# A nanobody against a Spartinivicinus DUF3841 protein

The starting design is a nanobody (VHH) that sits against its target, a DUF3841 domain-containing protein from Spartinivicinus, using all three CDR loops and part of its framework. The structures are predictions, and every judgment about binding is computed from them, not measured.

Target sequence: MKLWTFQHTKVAEHLEYNNIYYADPKHVDDNWLIAYRWMSERMQERNINIQNSTPIWLWAYQPTFSILYDLLSEHEFSQGICLIEVDVPGEQAIFSCYDQWNTFLYFCLEHKKIPIIDNKYRKMFTSFHDLTHNGIQVTLPYLKREWVSQVKDLTHYIRSNDWCENNSLISFETNV

Starting design: EVQLVESGGGLVQAGGSLRLSCVASGITLRGLDMAWYRQPPGNERDWVATIQPRGTYYADSVKGRFTVSRDNAKNTLYLQMNSLEPEDTATYYCWDQDNKIWGQGTLVTVSS

Folding the sequences together gives this model.
């Protein structure tokens, strides 16, 4: 299946020289670790081996310029950003509700623990079928070089206010 | 230099309202995950609310009473605080989650 992720350009560089990229837990804010561990456990329950890394977050639908405008700060552009298209085995991907994930994440931030009863939060893995593209997120345990089909470097794109209304897909066929 | 400057704190009676502002300079707020935290006297900083590009999230203690928002044209983050309680007494900080930058804080005192 085809998935898309915004990554630092160093991730794409890493995959040029290495077969696999693991997200480093040291780059995760300590405040998120409880929630990220809970997600990793949900992945392991589904026979997805995430080992000692953290989930990689992706889109199931090709992103638009309006999504790019909404998600990326000017600092992130200046630090190097790319869009990576991957074609992955479907069994490696877990779909979930973006809003329910963030509700769970901020519960863990506030309370410094997971919920005692998490049944309502586990519905994030089944509630996404009625959502629009923007309400759906995907997790992977890692990126493999063999999965990468296209990379678009976005570091030099000139951001503008027109992008907030631009629902055109970010095409890999046009270079600037 | 990046700076976050809070304002709008003060003394208010229980049941009252305040609106806090956080003006950013040296960065553009659009696209950032921005948050409000509060530090009650003698306590740790507690998370209050977060605004992401695609959603807002609130601590249970403030849900329905507080509203986080931003005005990208003014590069300003807001916290509207209604139905204030004495337990809301704290120094309120704005937080840039992406760049790990704190504001200076603004004191809110809610008298009973």
């Amino acid at each position: 299946m085809k998935l898309w992720t915004f990554q630092h350009t160093k991730v794409a560089e890493h995959l040029e020289y290495n077969n696999i990229y693991y997200a480093d837990p040291k780059h995760v804010d300590d405040n998120w670790l409880i929630a990220y561990r809970w997600m990793s456990e949900r992945m392991q329950e589904r026979n997805i081996n995430i080992q000692n890394s953290t989930p990689i977050w992706l889109w199931a639908y090709q992103p638009t310029f309006s999504i790019l405008y909404d998600l990326l700060s000017e600092h992130e552009f200046s630090q190097g950003i790319c869009l990576i298209e991957v074609d992955v085995p479907g069994e490696q991907a877990i779909f979930s509700c973006y809003d329910q994930w963030n509700t769970f994440l901020y519960f863990c931030l506030e309370h410094k623990k997971i919920p005692i009863i998490d049944n309502k939060y586990r519905k994030m893995f089944t509630s996404f079928h009625d959502l629009t593209h923007n309400g759906i997120q995907v997790t992977l345990p890692y990126l493999k070089r063999e999965w990468v089909s296209q990379v678009k470097d976005l570091t030099h794109y000139i951001r503008s206010n027109d992008w907030c209304e631009n629902n055109s897909l970010i095409s890999f066929e046009t270079n600037v | 230099e990046v700076q976050l400057v809070e304002s709008g704190g003060g003394l208010v009676q229980a049941g009252g309202s305040l609106r806090l502002s956080c003006v950013a300079s040296g960065i553009t707020l659009r696209g950032l995950d921005m948050a409000w935290y509060r530090q009650p006297p003698g306590n740790e900083r507690d998370w209050v609310a977060t605004i992401q590009p695609r959603g807002t999230y609130y601590a249970d203690s403030v849900k329905g009473r507080f509203t986080v928002s931003r005005d990208n044209a003014k590069n300003t983050l807001y916290l509207q605080m209604n139905s204030l309680e004495p337990e809301d007494t704290a120094t309120y900080y704005c937080w840039d989650q992406d760049n790990k930058i704190w504001g200076q804080g603004t004191l809110v005192t809610v008298s009973s």

Numbering runs sequentially along each chain and follows no antibody scheme. CDR1 lies beside target Tyr69 and Ser73, CDR2 covers the stretch from target Tyr98 to Tyr106, and CDR3 reaches target Asp29 and Trp32. Framework Trp47 rests on target Tyr106, Leu109 and Glu110.

## CDR2 and the helix around target Tyr106

What does Tyr57Lys do? The binder's Tyr57 hydrogen-bonds to target Asp99 and lies against Asn102, Thr103 and Tyr106. The mutant ranks far worse than the starting design, and no reliable binding pose emerges. Lysine could in principle pair with aspartate, but a flexible, charged chain may be poorly tolerated against this helix.

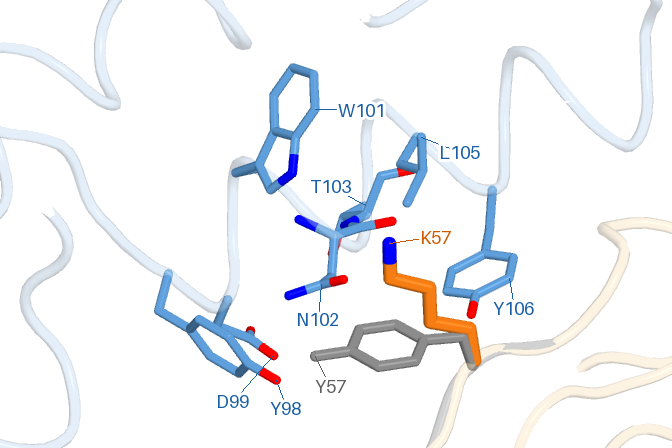
Tyr57Lys, laid onto the earlier design's pose near target Asp99, Asn102 and Tyr106, with the old side chain gray, the new one orange and target residues blue. The close-ups each come from a single predicted structure, whose polar contacts are dashed; the text follows the consensus of the predictions, so the two can differ.

How does Tyr57Met fare, with an uncharged chain replacing the same ring? It too is predicted to impair binding greatly. The binder cannot be placed with confidence, which suggests that hydrophobic bulk is no substitute for the tyrosine's shape and hydrogen bond.

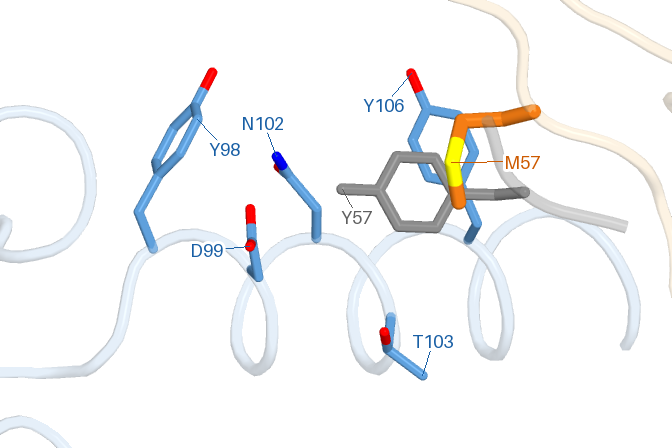
Tyr57Met beside target Asp99, Asn102, Thr103 and Tyr106.

## CDR1 and CDR2 along target residues 69 to 75

What follows from Thr28Ser in CDR1, where the threonine only grazes target Glu74? This mutant ranks better and becomes the best design so far. Serine settles against Glu74, while binder Pro53 gains contact with target Leu71 and binder Asn99 with target His75. Dropping a methyl group may let the loop sit closer while keeping a hydroxyl near the acid.

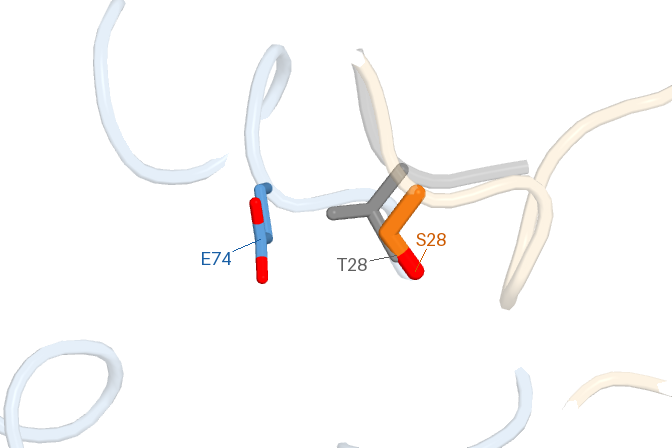
Thr28Ser next to target Glu74.

What happens with Leu32Tyr/Arg54Gly? Binder Leu32 touches target Ser73, and binder Arg54 lies against target Trp59, Leu71, Tyr98 and Asn134, hydrogen-bonding to the Asn134 backbone. The pair ranks far worse than the best design so far and yields no dependable pose. Losing the arginine's reach is a plausible cause, though this mutant cannot separate the edits.

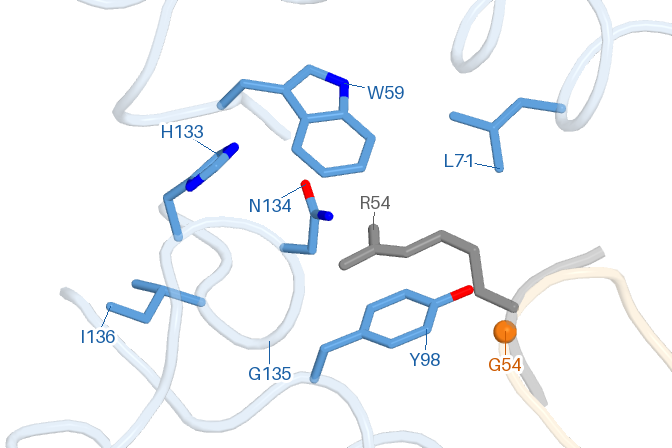
Arg54Gly among target Trp59, Leu71, Tyr98 and Asn134.

How does CDR1 respond to Arg30Lys/Gly31Tyr? Binder Arg30 rests on target Tyr69, and Gly31 brushes target residues 70 to 73 and Glu76. Predicted binding is greatly impaired. Lys30 holds no lasting contact, and Tyr31 meets target Arg159. In CDR2, Gln52 loses its hydrogen bonds to target Tyr98 and Asn102, and Pro53 leaves target Leu71. Together the edits appear to shift the binder out of its seat.

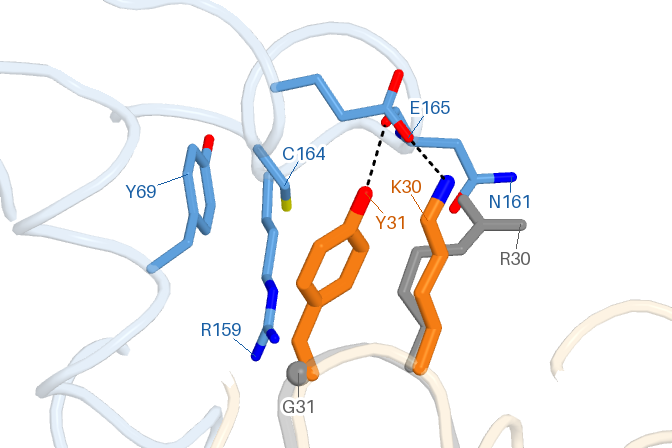
Arg30Lys/Gly31Tyr near target Tyr69 and Arg159, with the old binder laid onto the new pose.

What about Arg54Tyr, which puts a ring where the arginine meets target Trp59, Leu71, Tyr98 and Asn134? It ranks worse. The tyrosine keeps Leu71 and both touches and hydrogen-bonds to target Asp70, but gives up the other partners. Arginine's long chain and flat, hydrogen-donating tip probably suit the aromatic residues and the Asn134 backbone better.

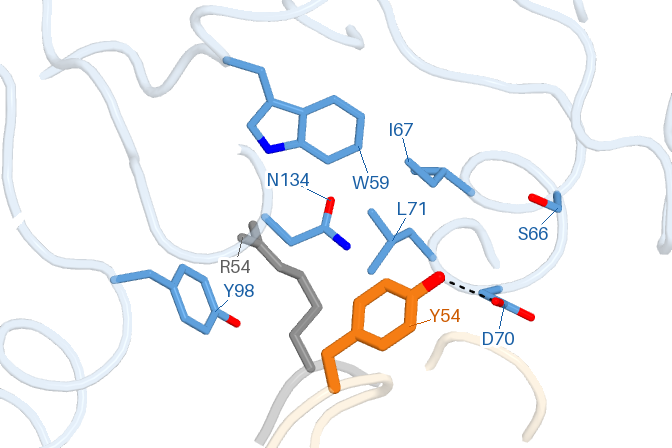
Arg54Tyr with target Trp59, Asp70, Leu71, Tyr98 and Asn134.

What does Leu32Tyr do alone, at the binder's contact with target Ser73? It is predicted to impair binding. Tyr32 keeps Ser73, touches target His75 and hydrogen-bonds to its backbone, while binder Asp98 gains bonds to both residues. These added contacts do not explain the decline. The earlier pairing with Arg54Gly fell further, suggesting that removing the arginine added to the harm.

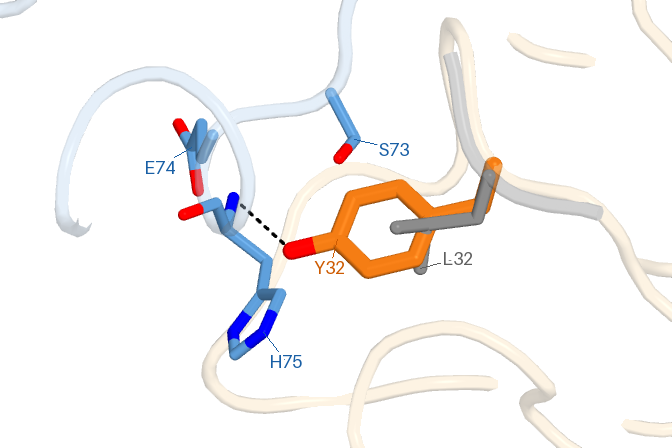
Leu32Tyr beside target Ser73, Glu74 and His75.

## Binder position 57 and the middle of CDR1

How does Tyr57His compare, with a smaller ring replacing the one that bonds to target Asp99 and leans on Asn102 and Tyr106? The mutant ranks far worse. Histidine keeps the packing but misses Asp99. Binder Gln52 loses its bonds to target Tyr98 and Asn102, and binder Arg54 its bond to target Asn134. Framework residues 44 to 46 engage target Lys112, but that apparently cannot offset a loosened CDR2.

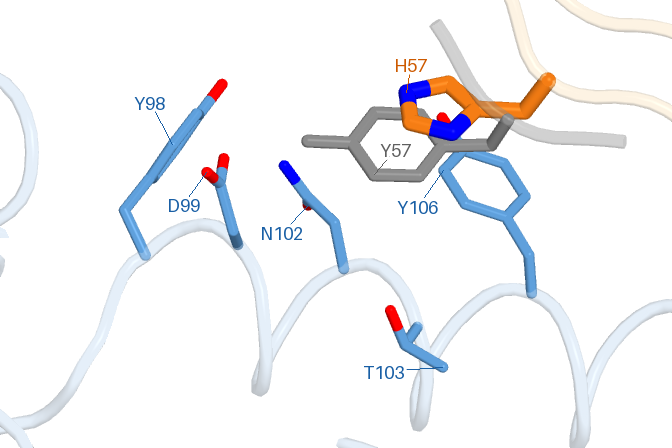
Tyr57His facing target Asp99, Asn102 and Tyr106.

And Tyr57Phe, which removes only the hydroxyl that bonds to target Asp99? This ranks worse, a milder drop than with histidine. The ring still lies on target Asn102 and Tyr106, but the Asp99 bond is gone, as are the contacts of binder Asp60 with target His111 and binder Asn99 with target His75. A bulky ring here may be worthwhile mainly when its hydroxyl anchors it.

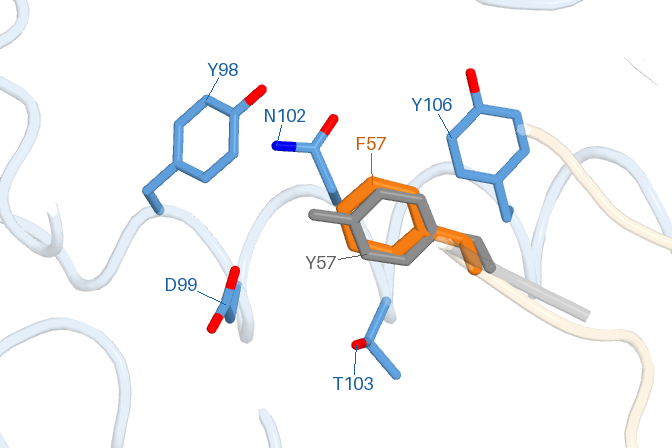
Tyr57Phe alongside target Asp99, Asn102 and Tyr106.

What comes of Arg30Trp, where the binder's arginine rests on target Tyr69? The prediction is a large loss in binding. Tryptophan keeps Tyr69 and adds target Arg159, yet binder Pro53 and Arg54 both leave target Leu71, and Gln52 loses its bond to target Asn102. As with Arg30Lys/Gly31Tyr, a large CDR1 ring reaching Arg159 may pull CDR2 out of position.

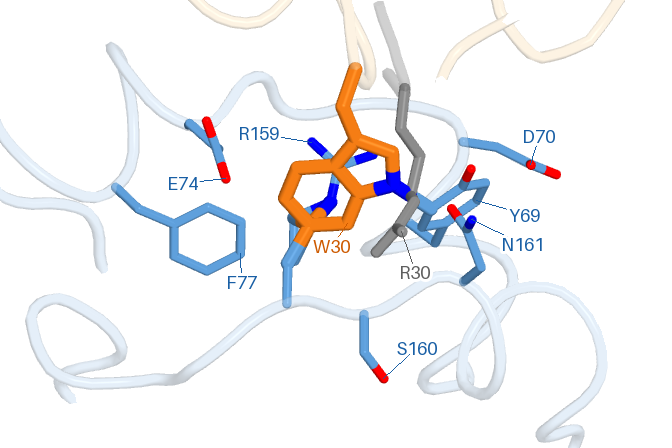
Arg30Trp near target Tyr69 and Arg159.

What is the effect of Gly31Asn/Asp33Ile? Binder Gly31 only skims the target around Leu72, and Asp33 has no consistent partner. The mutant ranks better, and both edits are carried forward. The new asparagine hydrogen-bonds to the backbone of target Tyr69 and Leu72 and fits against Leu71, Leu72 and Ser73. The isoleucine meets target Trp32.

Elsewhere, binder Tyr37 bonds to the target's own Asn31 and binder Glu44 forms a salt bridge with target Lys112, while Tyr57 loses its bond to target Asp99. A small amide plausibly suits exposed backbone, and a hydrocarbon suits tryptophan, but neither edit can be credited alone.

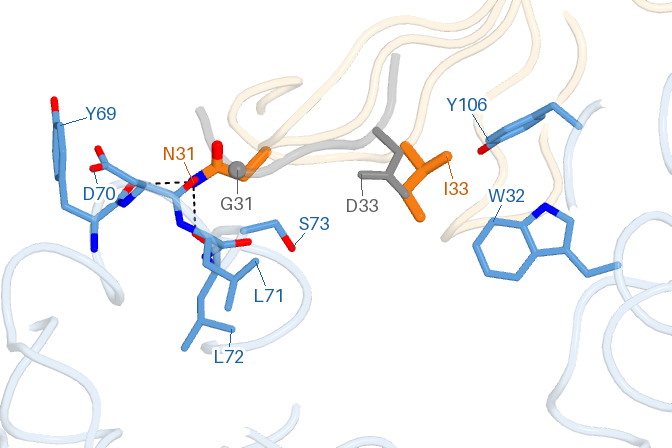
Gly31Asn/Asp33Ile with target Trp32, Tyr69, Leu71, Leu72 and Ser73.

What does Tyr57Gly do in this design, where the binder's ring lies on target Asn102 and Tyr106? It is predicted to improve binding and gives the best design so far. Glycine hardly reaches Tyr106. Framework Asp46 and the backbone of Arg45 now engage target Lys112, and binder Gln52 shifts its packing from target Tyr106 to Trp32.

With the Asp99 bond already gone, the ring may have been mostly an obstacle to closer seating. The earlier replacements all kept a sizeable side chain and were made while that bond existed, so glycine's advantage may depend on the edits before it.

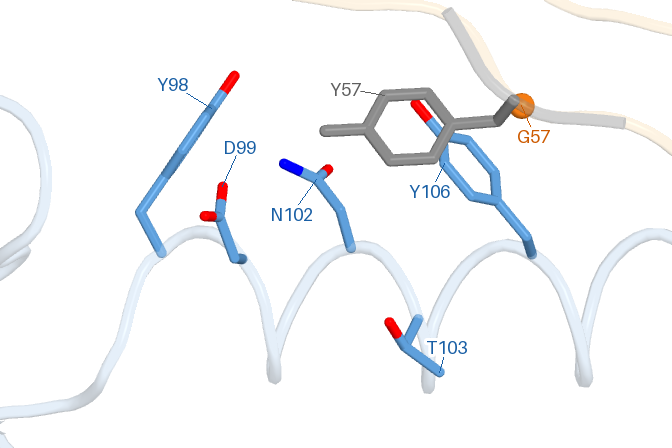
Tyr57Gly opposite target Asp99, Asn102 and Tyr106.

## CDR3 near target His75, Asp29 and Trp32

Does Asn99Asp matter, given that binder Asn99 touches and hydrogen-bonds to target His75? The ranking is about the same, and the edit is not kept. Aspartate retains the hydrogen bond without the packing, so a small hydrogen-bond acceptor may be enough here.

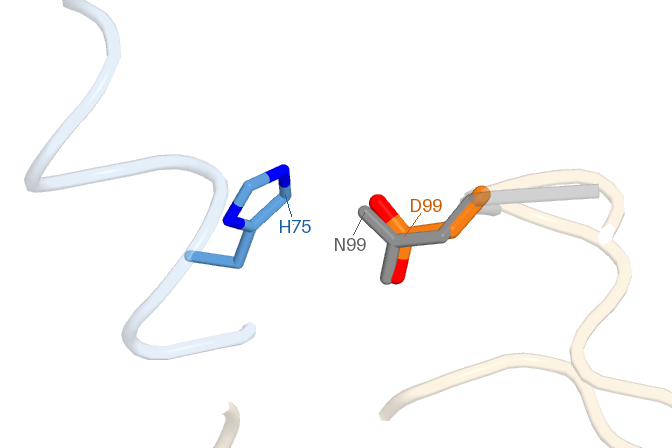
Asn99Asp next to target His75.

What changes with Gln97His? Binder Gln97 lies against target Asp29 and Trp32 and hydrogen-bonds to the latter. Predicted binding is essentially unchanged, and glutamine stays. Histidine touches both residues but lacks the hydrogen bond, and bonds from binder Trp95 to target Asp29 and binder Lys100 to target Lys26 also disappear. These polar contacts may contribute little, or the ring's packing may compensate.

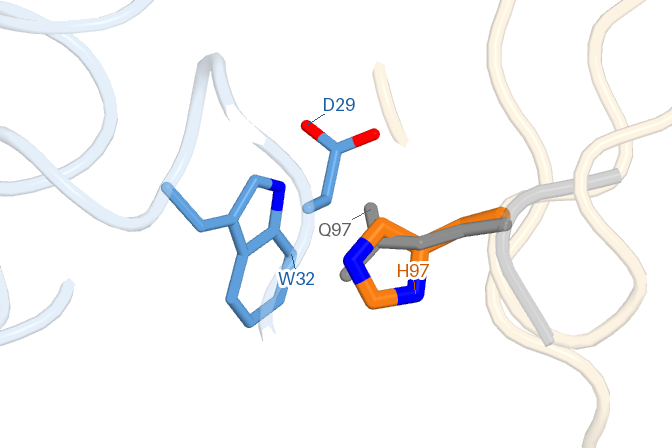
Gln97His against target Asp29 and Trp32.

How does Pro53Ile/Gln97Met turn out, changing the binder's CDR2 proline on target Leu71 along with that same glutamine? It ranks far worse. Ile53 still touches Leu71 and Met97 still touches Asp29 and Trp32, though without the hydrogen bond, and binder Arg54 loses target Trp59. These modest changes hardly explain so large a drop. Proline may hold the loop in a shape that aims Arg54, but either edit could be responsible.

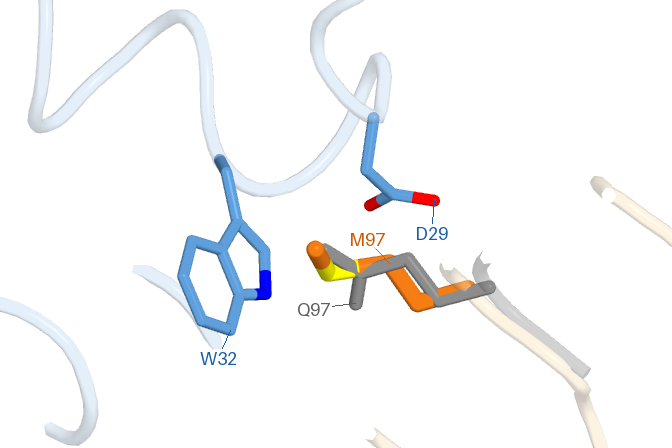
Gln97Met beside target Asp29 and Trp32.

## The whole interface

The best design overall carries Thr28Ser/Gly31Asn/Asp33Ile/Tyr57Gly. It ranks far better than the starting design, and its interface is predicted with confidence.

Final design: EVQLVESGGGLVQAGGSLRLSCVASGISLRNLIMAWYRQPPGNERDWVATIQPRGTGYADSVKGRFTVSRDNAKNTLYLQMNSLEPEDTATYYCWDQDNKIWGQGTLVTVSS

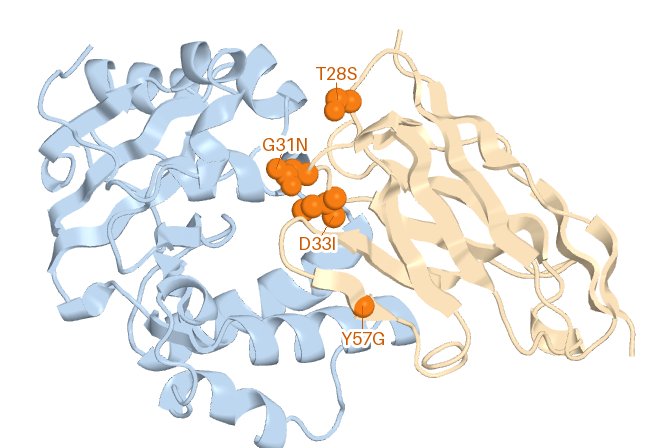
The final complex, with the target pale blue, the binder pale orange and the side chains that differ from the start as orange spheres.

In CDR1, the predictions favor a small hydroxyl at position 28 for target Glu74, and the combination of an amide at 31 for the Tyr69 and Leu72 backbone with a hydrophobic residue at 33 for target Trp32. They also favor keeping binder Arg30 and Leu32. Every mutant with a large aromatic residue at 30, 31 or 32 ranks lower.

In CDR2, the favored design keeps Gln52 bonded to target Asn102 and Tyr106, Pro53 on Leu71, and Arg54 reaching Trp59, Tyr98 and Asn134. At binder position 57, tyrosine outranks lysine, methionine, histidine and phenylalanine while it bonds to target Asp99, and glycine outranks tyrosine once CDR1 is remodelled and that bond is gone.

The modelled framework adds Trp47 on the helix around target Tyr106 and acidic residues at 44 and 46 beside target Lys112, though no edit tests them. CDR3 tolerates histidine at 97 or aspartate at 99 without gain. Above all, the predictions disfavor edits that win new contacts while costing binder Gln52 and Arg54 their hydrogen bonds.